Engineer: What surface does the binder cover on this target, the small subunit of bacterial exodeoxyribonuclease 7?

Analyst: A long, mostly hydrophobic helical face bordered by acidic side chains. The minibinder lays two helices along it. Every structure and outcome here is a prediction, with no experiment behind it.

Engineer: The target sequence is: MSEPSFEQQLDQLESLVTRLESGDVPLAEAMAAFEQGMALSKQCSTLLNQAEQRISQLMNEGDDAPSE

The starting binder is: NEAIKVIKKLAKLIKKVEEAFPKLAINFIKLDEDPDDEEAKEEIRDFIRYLRDLVNELKEFADKLDELIKELEEEPKERKKKNNN

Each round mutates the parent, the best binder so far. Are phenylalanine 21 to tryptophan and proline 76 to alanine predicted to improve on the start?

Analyst: Yes, and this becomes the parent. On helix 1, Trp21 keeps the target's Phe34, Gly37 and Met38, trades Leu13 for Leu16, and adds hydrogen bonds to Ser41 and the Gly37 backbone, which phenylalanine cannot make. Ala76 only grazes the target but may steady helix 2. Either could contribute.

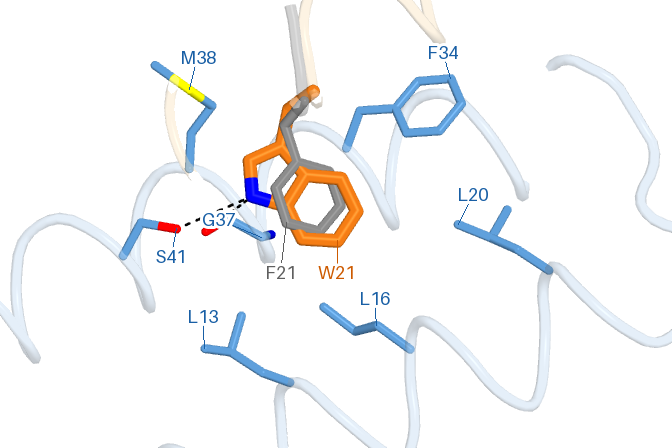
Phenylalanine 21 to tryptophan near Phe34, Gly37, Met38 and Ser41, with the old side chain gray, the new orange and target residues blue. Dashes in these pictures mark polar contacts in a single prediction; some don't hold up in repeat predictions, and the text doesn't count them.

Engineer: Do glutamate 18 to isoleucine and arginine 52 to glycine hold the target more firmly?

Analyst: No, less firmly, by prediction. Ile18 adds packing on the target's Met38. But on helix 2, Arg52 forms salt bridges with the target's Glu14 and Glu21 and a hydrogen bond to Thr18. Glycine gives up all of these, probably the greater cost.

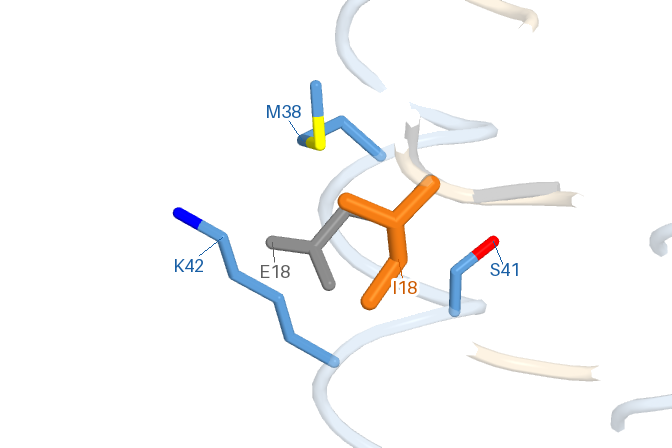
Glutamate 18 to isoleucine beside the target's Met38, Ser41 and Lys42.

Engineer: Are lysine 59 to methionine and arginine 79 to tryptophan an improvement?

Analyst: No, a predicted step backward. Both sit on helix 2. Met59 packs against the target's Asp11 and Glu14 but loses lysine's salt bridges to them. Trp79 keeps a hydrogen bond to the target's Gly62 backbone and drops the one to Leu58. The blame cannot be divided.

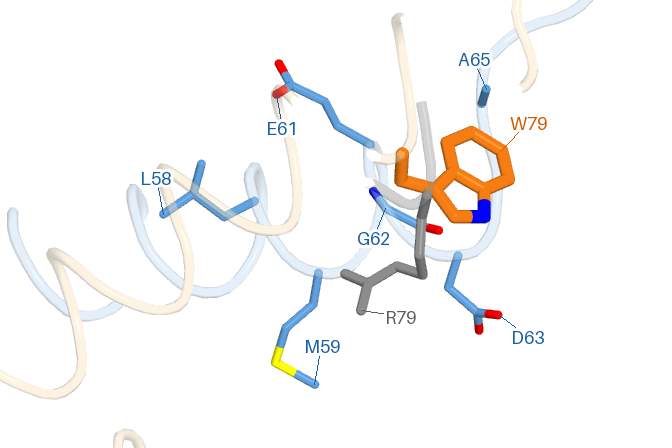
Arginine 79 to tryptophan near the target's Leu58, Gly62 and Ala65.

Engineer: Is the binder worse after alanine 25 to aspartate and leucine 58 to phenylalanine?

Analyst: Yes, far worse in the prediction, with no reliable placement on the target. In the parent, Ala25 rests on the target's Met31 and Phe34, and the binder's Leu58 on Leu10. A charge in the first greasy spot or a ring in the second could be disruptive.

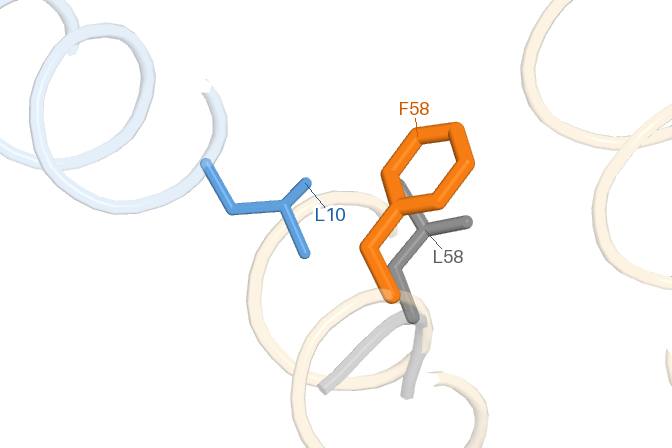
Leucine 58 to phenylalanine with the target's Leu10.

Engineer: Asparagine 1 to serine with alanine 11 to lysine: better, worse or equivalent?

Analyst: Better, as modelled, so both carry forward in a new parent. On helix 1, Ala11 hardly reaches the target's Leu48. Lys11 lies along it, hydrogen bonds to Asn49 and forms a salt bridge with Glu52. That seems the likelier source of the gain, since Ser1, at the loose tip, only brushes Met59.

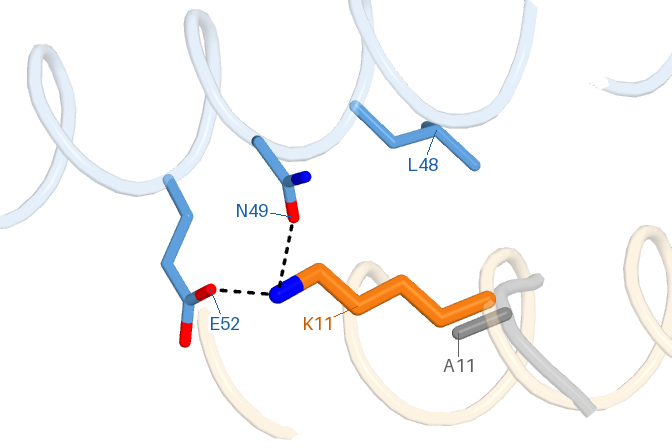
Alanine 11 to lysine beside the target's Leu48, Asn49 and Glu52.

Engineer: Would binding suffer with leucine 24 to phenylalanine and leucine 51 to isoleucine?

Analyst: Yes, predicted binding suffers badly. Leu24, on helix 1, packs against the target's Phe34, whereas Phe24 finds no lasting contact. Ile51, on helix 2, sits closer against the target's Val17, but the binder's Arg52 loses its bridge to Glu14. The new shapes may disturb how the helices seat.

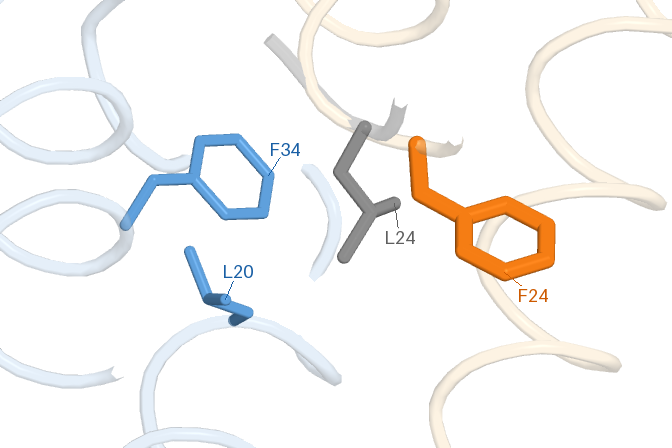
Leucine 24 to phenylalanine near the target's Leu20 and Phe34.

Engineer: Are arginine 52 to valine and glutamate 73 to alanine predicted to beat the parent?

Analyst: No, they set it back. Val52 is too short and nonpolar to replace arginine's bonds, and merely skims the target's Val17 and Glu21. Further along helix 2, Ala73 still touches the target's Leu58 but loses a salt bridge with Arg54. Both losses of charge may count.

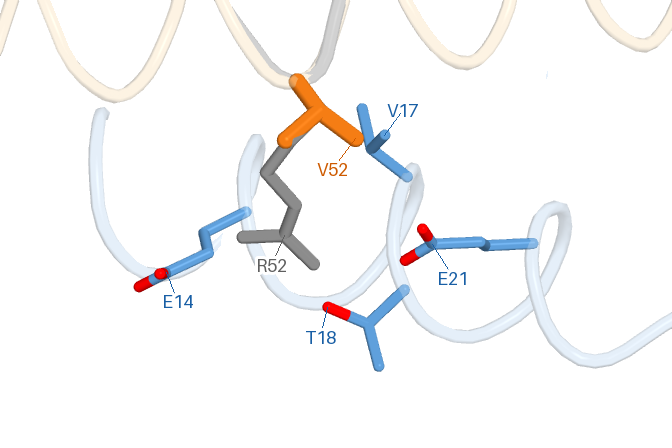
Arginine 52 to valine facing the target's Glu14, Val17, Thr18 and Glu21.

Engineer: Do isoleucine 7 to threonine and leucine 24 to phenylalanine give a firmer hold?

Analyst: No, a much weaker computed hold, and the binder shifts. On helix 1, Ile7 covers the target's Leu48, Ala51 and Glu52, while the smaller, polar threonine keeps only Leu48. Phe24 now meets Val25 and Ala30 instead of Phe34. It appears in two poor variants, though never alone.

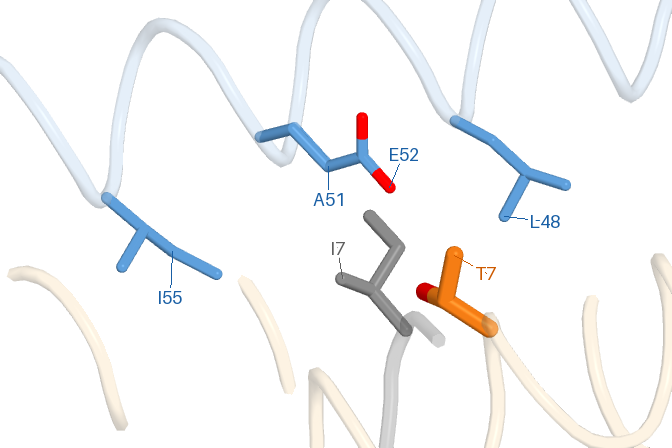
Isoleucine 7 to threonine near the target's Leu48, Ala51, Glu52 and Ile55.

Engineer: Do serine 1 to alanine and leucine 65 to glutamate improve the design?

Analyst: No, they are a large predicted step backward. Position 1 brushes the target's Met59 as before. On helix 2, Leu65 just grazes the target's Ile55, and Glu65 puts a charge near the nonpolar Phe6, Leu48 and Ala51. That may be costly there, or may unsettle the binder's own packing.

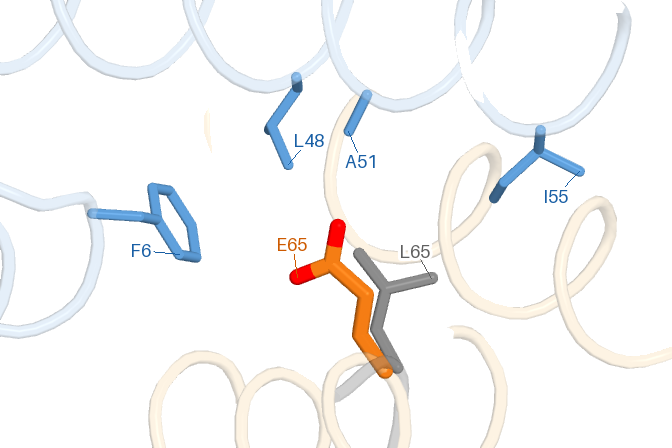
Leucine 65 to glutamate near the target's Phe6, Leu48, Ala51 and Ile55.

Engineer: Is it a worse binder with leucine 58 to aspartate and leucine 65 to phenylalanine?

Analyst: Yes, it is expected to bind far worse. Phe65 gains packing on the target's Ala51 and Ile55. Asp58 still touches the target's Leu10, but now sets a charge against a hydrocarbon side chain. That mismatch, or crowding by the ring, could outweigh the added contact.

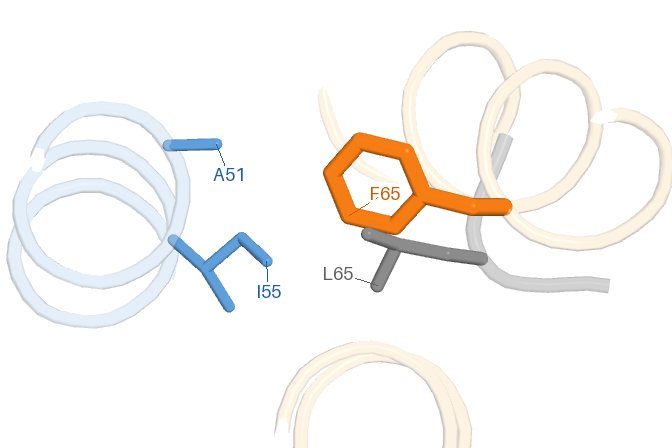
Leucine 65 to phenylalanine beside the target's Ala51 and Ile55.

Engineer: How do alanine 3 to glutamate and leucine 24 to methionine compare with the parent?

Analyst: Far worse, as computed. Near the start of helix 1, Glu3 loosens alanine's contact with the target's Ile55. Met24 leaves Phe34 and only skims Leu20. Like phenylalanine, it fails to reproduce leucine's fit, which suggests that being hydrophobic is not enough at 24.

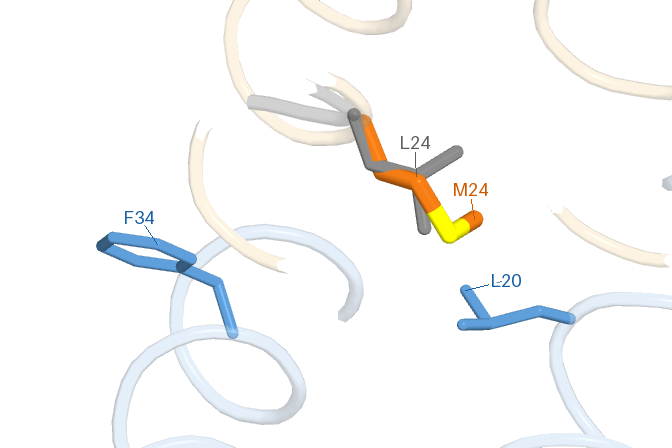
Leucine 24 to methionine near the target's Leu20 and Phe34.

Engineer: Would isoleucine 4 to glutamine and lysine 59 to isoleucine hurt binding?

Analyst: No, predicted binding holds about steady, and the parent stays. Gln4 packs on the target's Met59 in place of Ile55. Ile59 touches Leu10 and Glu14 without the salt bridges. So those bridges may be dispensable, and their loss need not explain the earlier setback with methionine at 59.

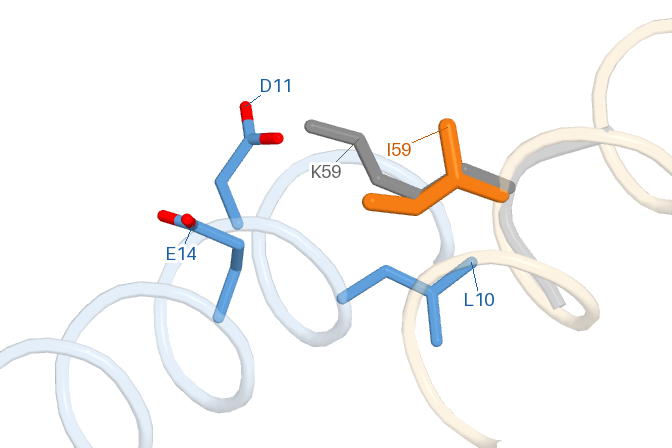
Lysine 59 to isoleucine beside the target's Leu10, Asp11 and Glu14.

Engineer: Are leucine 10 to phenylalanine and arginine 79 to glycine predicted to help?

Analyst: No, they are a long step backward. On helix 1, Phe10 touches the same target residues as leucine, Phe6 and Leu48, so contacts reveal little there. Gly79 loses arginine's hydrogen bonds to the backbone of the target's Leu58 and Glu61, and may also fray helix 2.

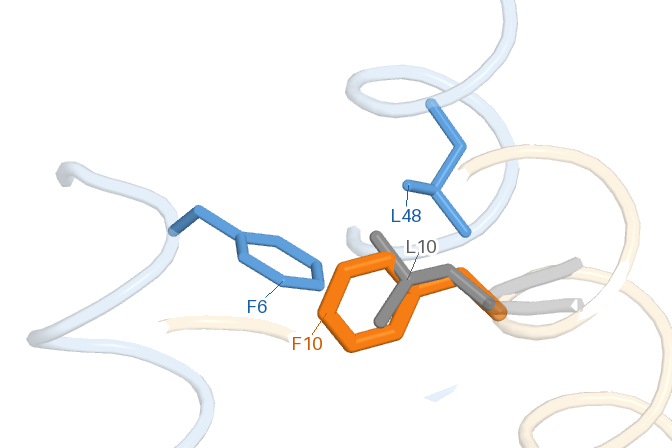
Leucine 10 to phenylalanine with the target's Phe6 and Leu48.

Engineer: Is the target held more firmly after arginine 52 to tryptophan and glutamate 73 to tyrosine?

Analyst: No, less firmly in the model. Trp52 covers the target's Glu14, Val17, Thr18 and Glu21 and hydrogen bonds to Glu21, but forms no salt bridges. Tyr73 keeps the target's Leu58 and loses the bridge to Arg54. Bulk apparently does not replace charge pairing.

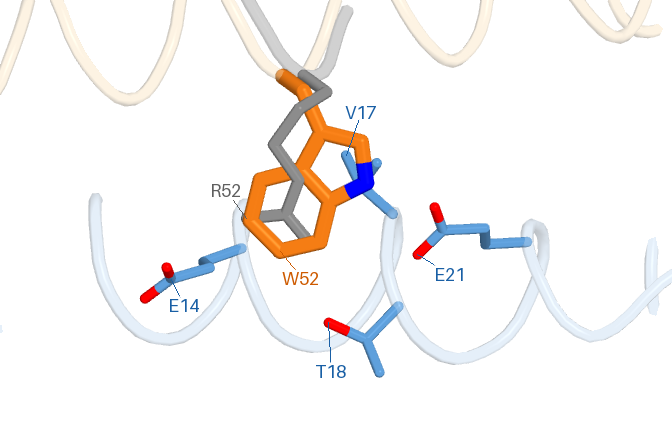
Arginine 52 to tryptophan against the target's Glu14, Val17, Thr18 and Glu21.

Engineer: Are isoleucine 14 to leucine and alanine 25 to glycine an improvement?

Analyst: No, a large predicted decline. Both are on helix 1. Leu14 keeps the target's Cys44 and Leu48 but trades Ser41 for Phe6. Gly25 loses Phe34 and scarcely reaches Met31. Alanine's methyl group probably helps both packing and helix stability, though the two mutations cannot be separated.

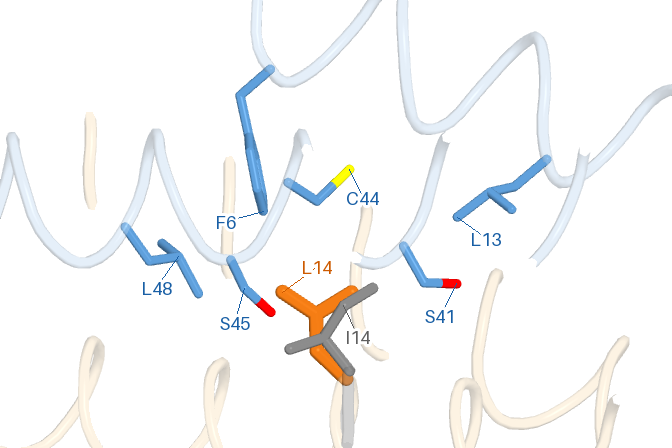
Isoleucine 14 to leucine near the target's Phe6, Ser41, Cys44 and Leu48.

Engineer: Is the binder worse with valine 55 to lysine and arginine 79 to tyrosine?

Analyst: Yes, it is predicted to bind worse. On helix 2, valine touches the target's Glu14, while Lys55 forms a salt bridge with it and also reaches Leu10 and Leu13. Tyr79, however, makes no lasting contact. Losing arginine's backbone bonds, or placing a charge near those leucines, may outweigh the new bridge.

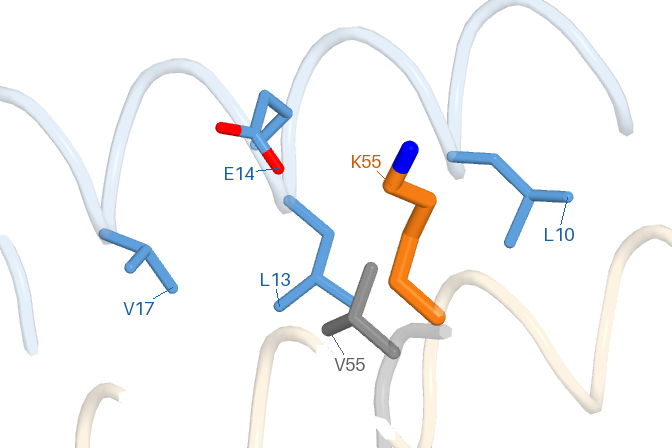
Valine 55 to lysine near the target's Leu10, Leu13, Glu14 and Val17.

Engineer: Which design is best overall?

Analyst: The parent from round five, carrying Ser1, Lys11, Trp21 and Ala76. Its predicted binding is far better than the start's, with a confidently modelled interface. Its sequence is: SEAIKVIKKLKKLIKKVEEAWPKLAINFIKLDEDPDDEEAKEEIRDFIRYLRDLVNELKEFADKLDELIKELEEEAKERKKKNNN

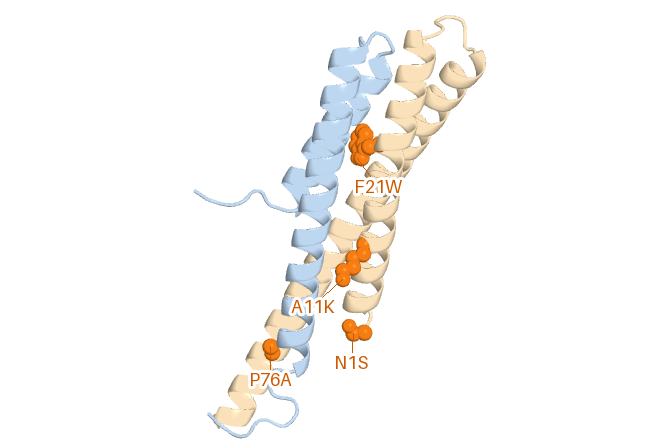
The final complex, with the target pale blue, the binder pale orange and side chains that differ from the start as orange spheres.

Engineer: What does this target want from a binder?

Analyst: The predictions favor a closely fitted hydrophobic strip with polar bonds along its edges, though paired mutations leave each position's share uncertain. The binder's strip uses branched aliphatic side chains at 7, 10, 14, 24 and 58, a small alanine at 25, and tryptophan at 21 to pack and hydrogen bond together.

At the edges, they favor the binder's Lys11 facing the target's Glu52, Arg52 between Glu14 and Glu21, Glu73 facing Arg54, and Arg79 reaching the target backbone. Positions 4 and 59 look more tolerant. They disfavor acidic side chains at 3, 25, 58 or 65, glycine at contact positions, and aromatic rings in place of well-seated leucines, even when contacts are added.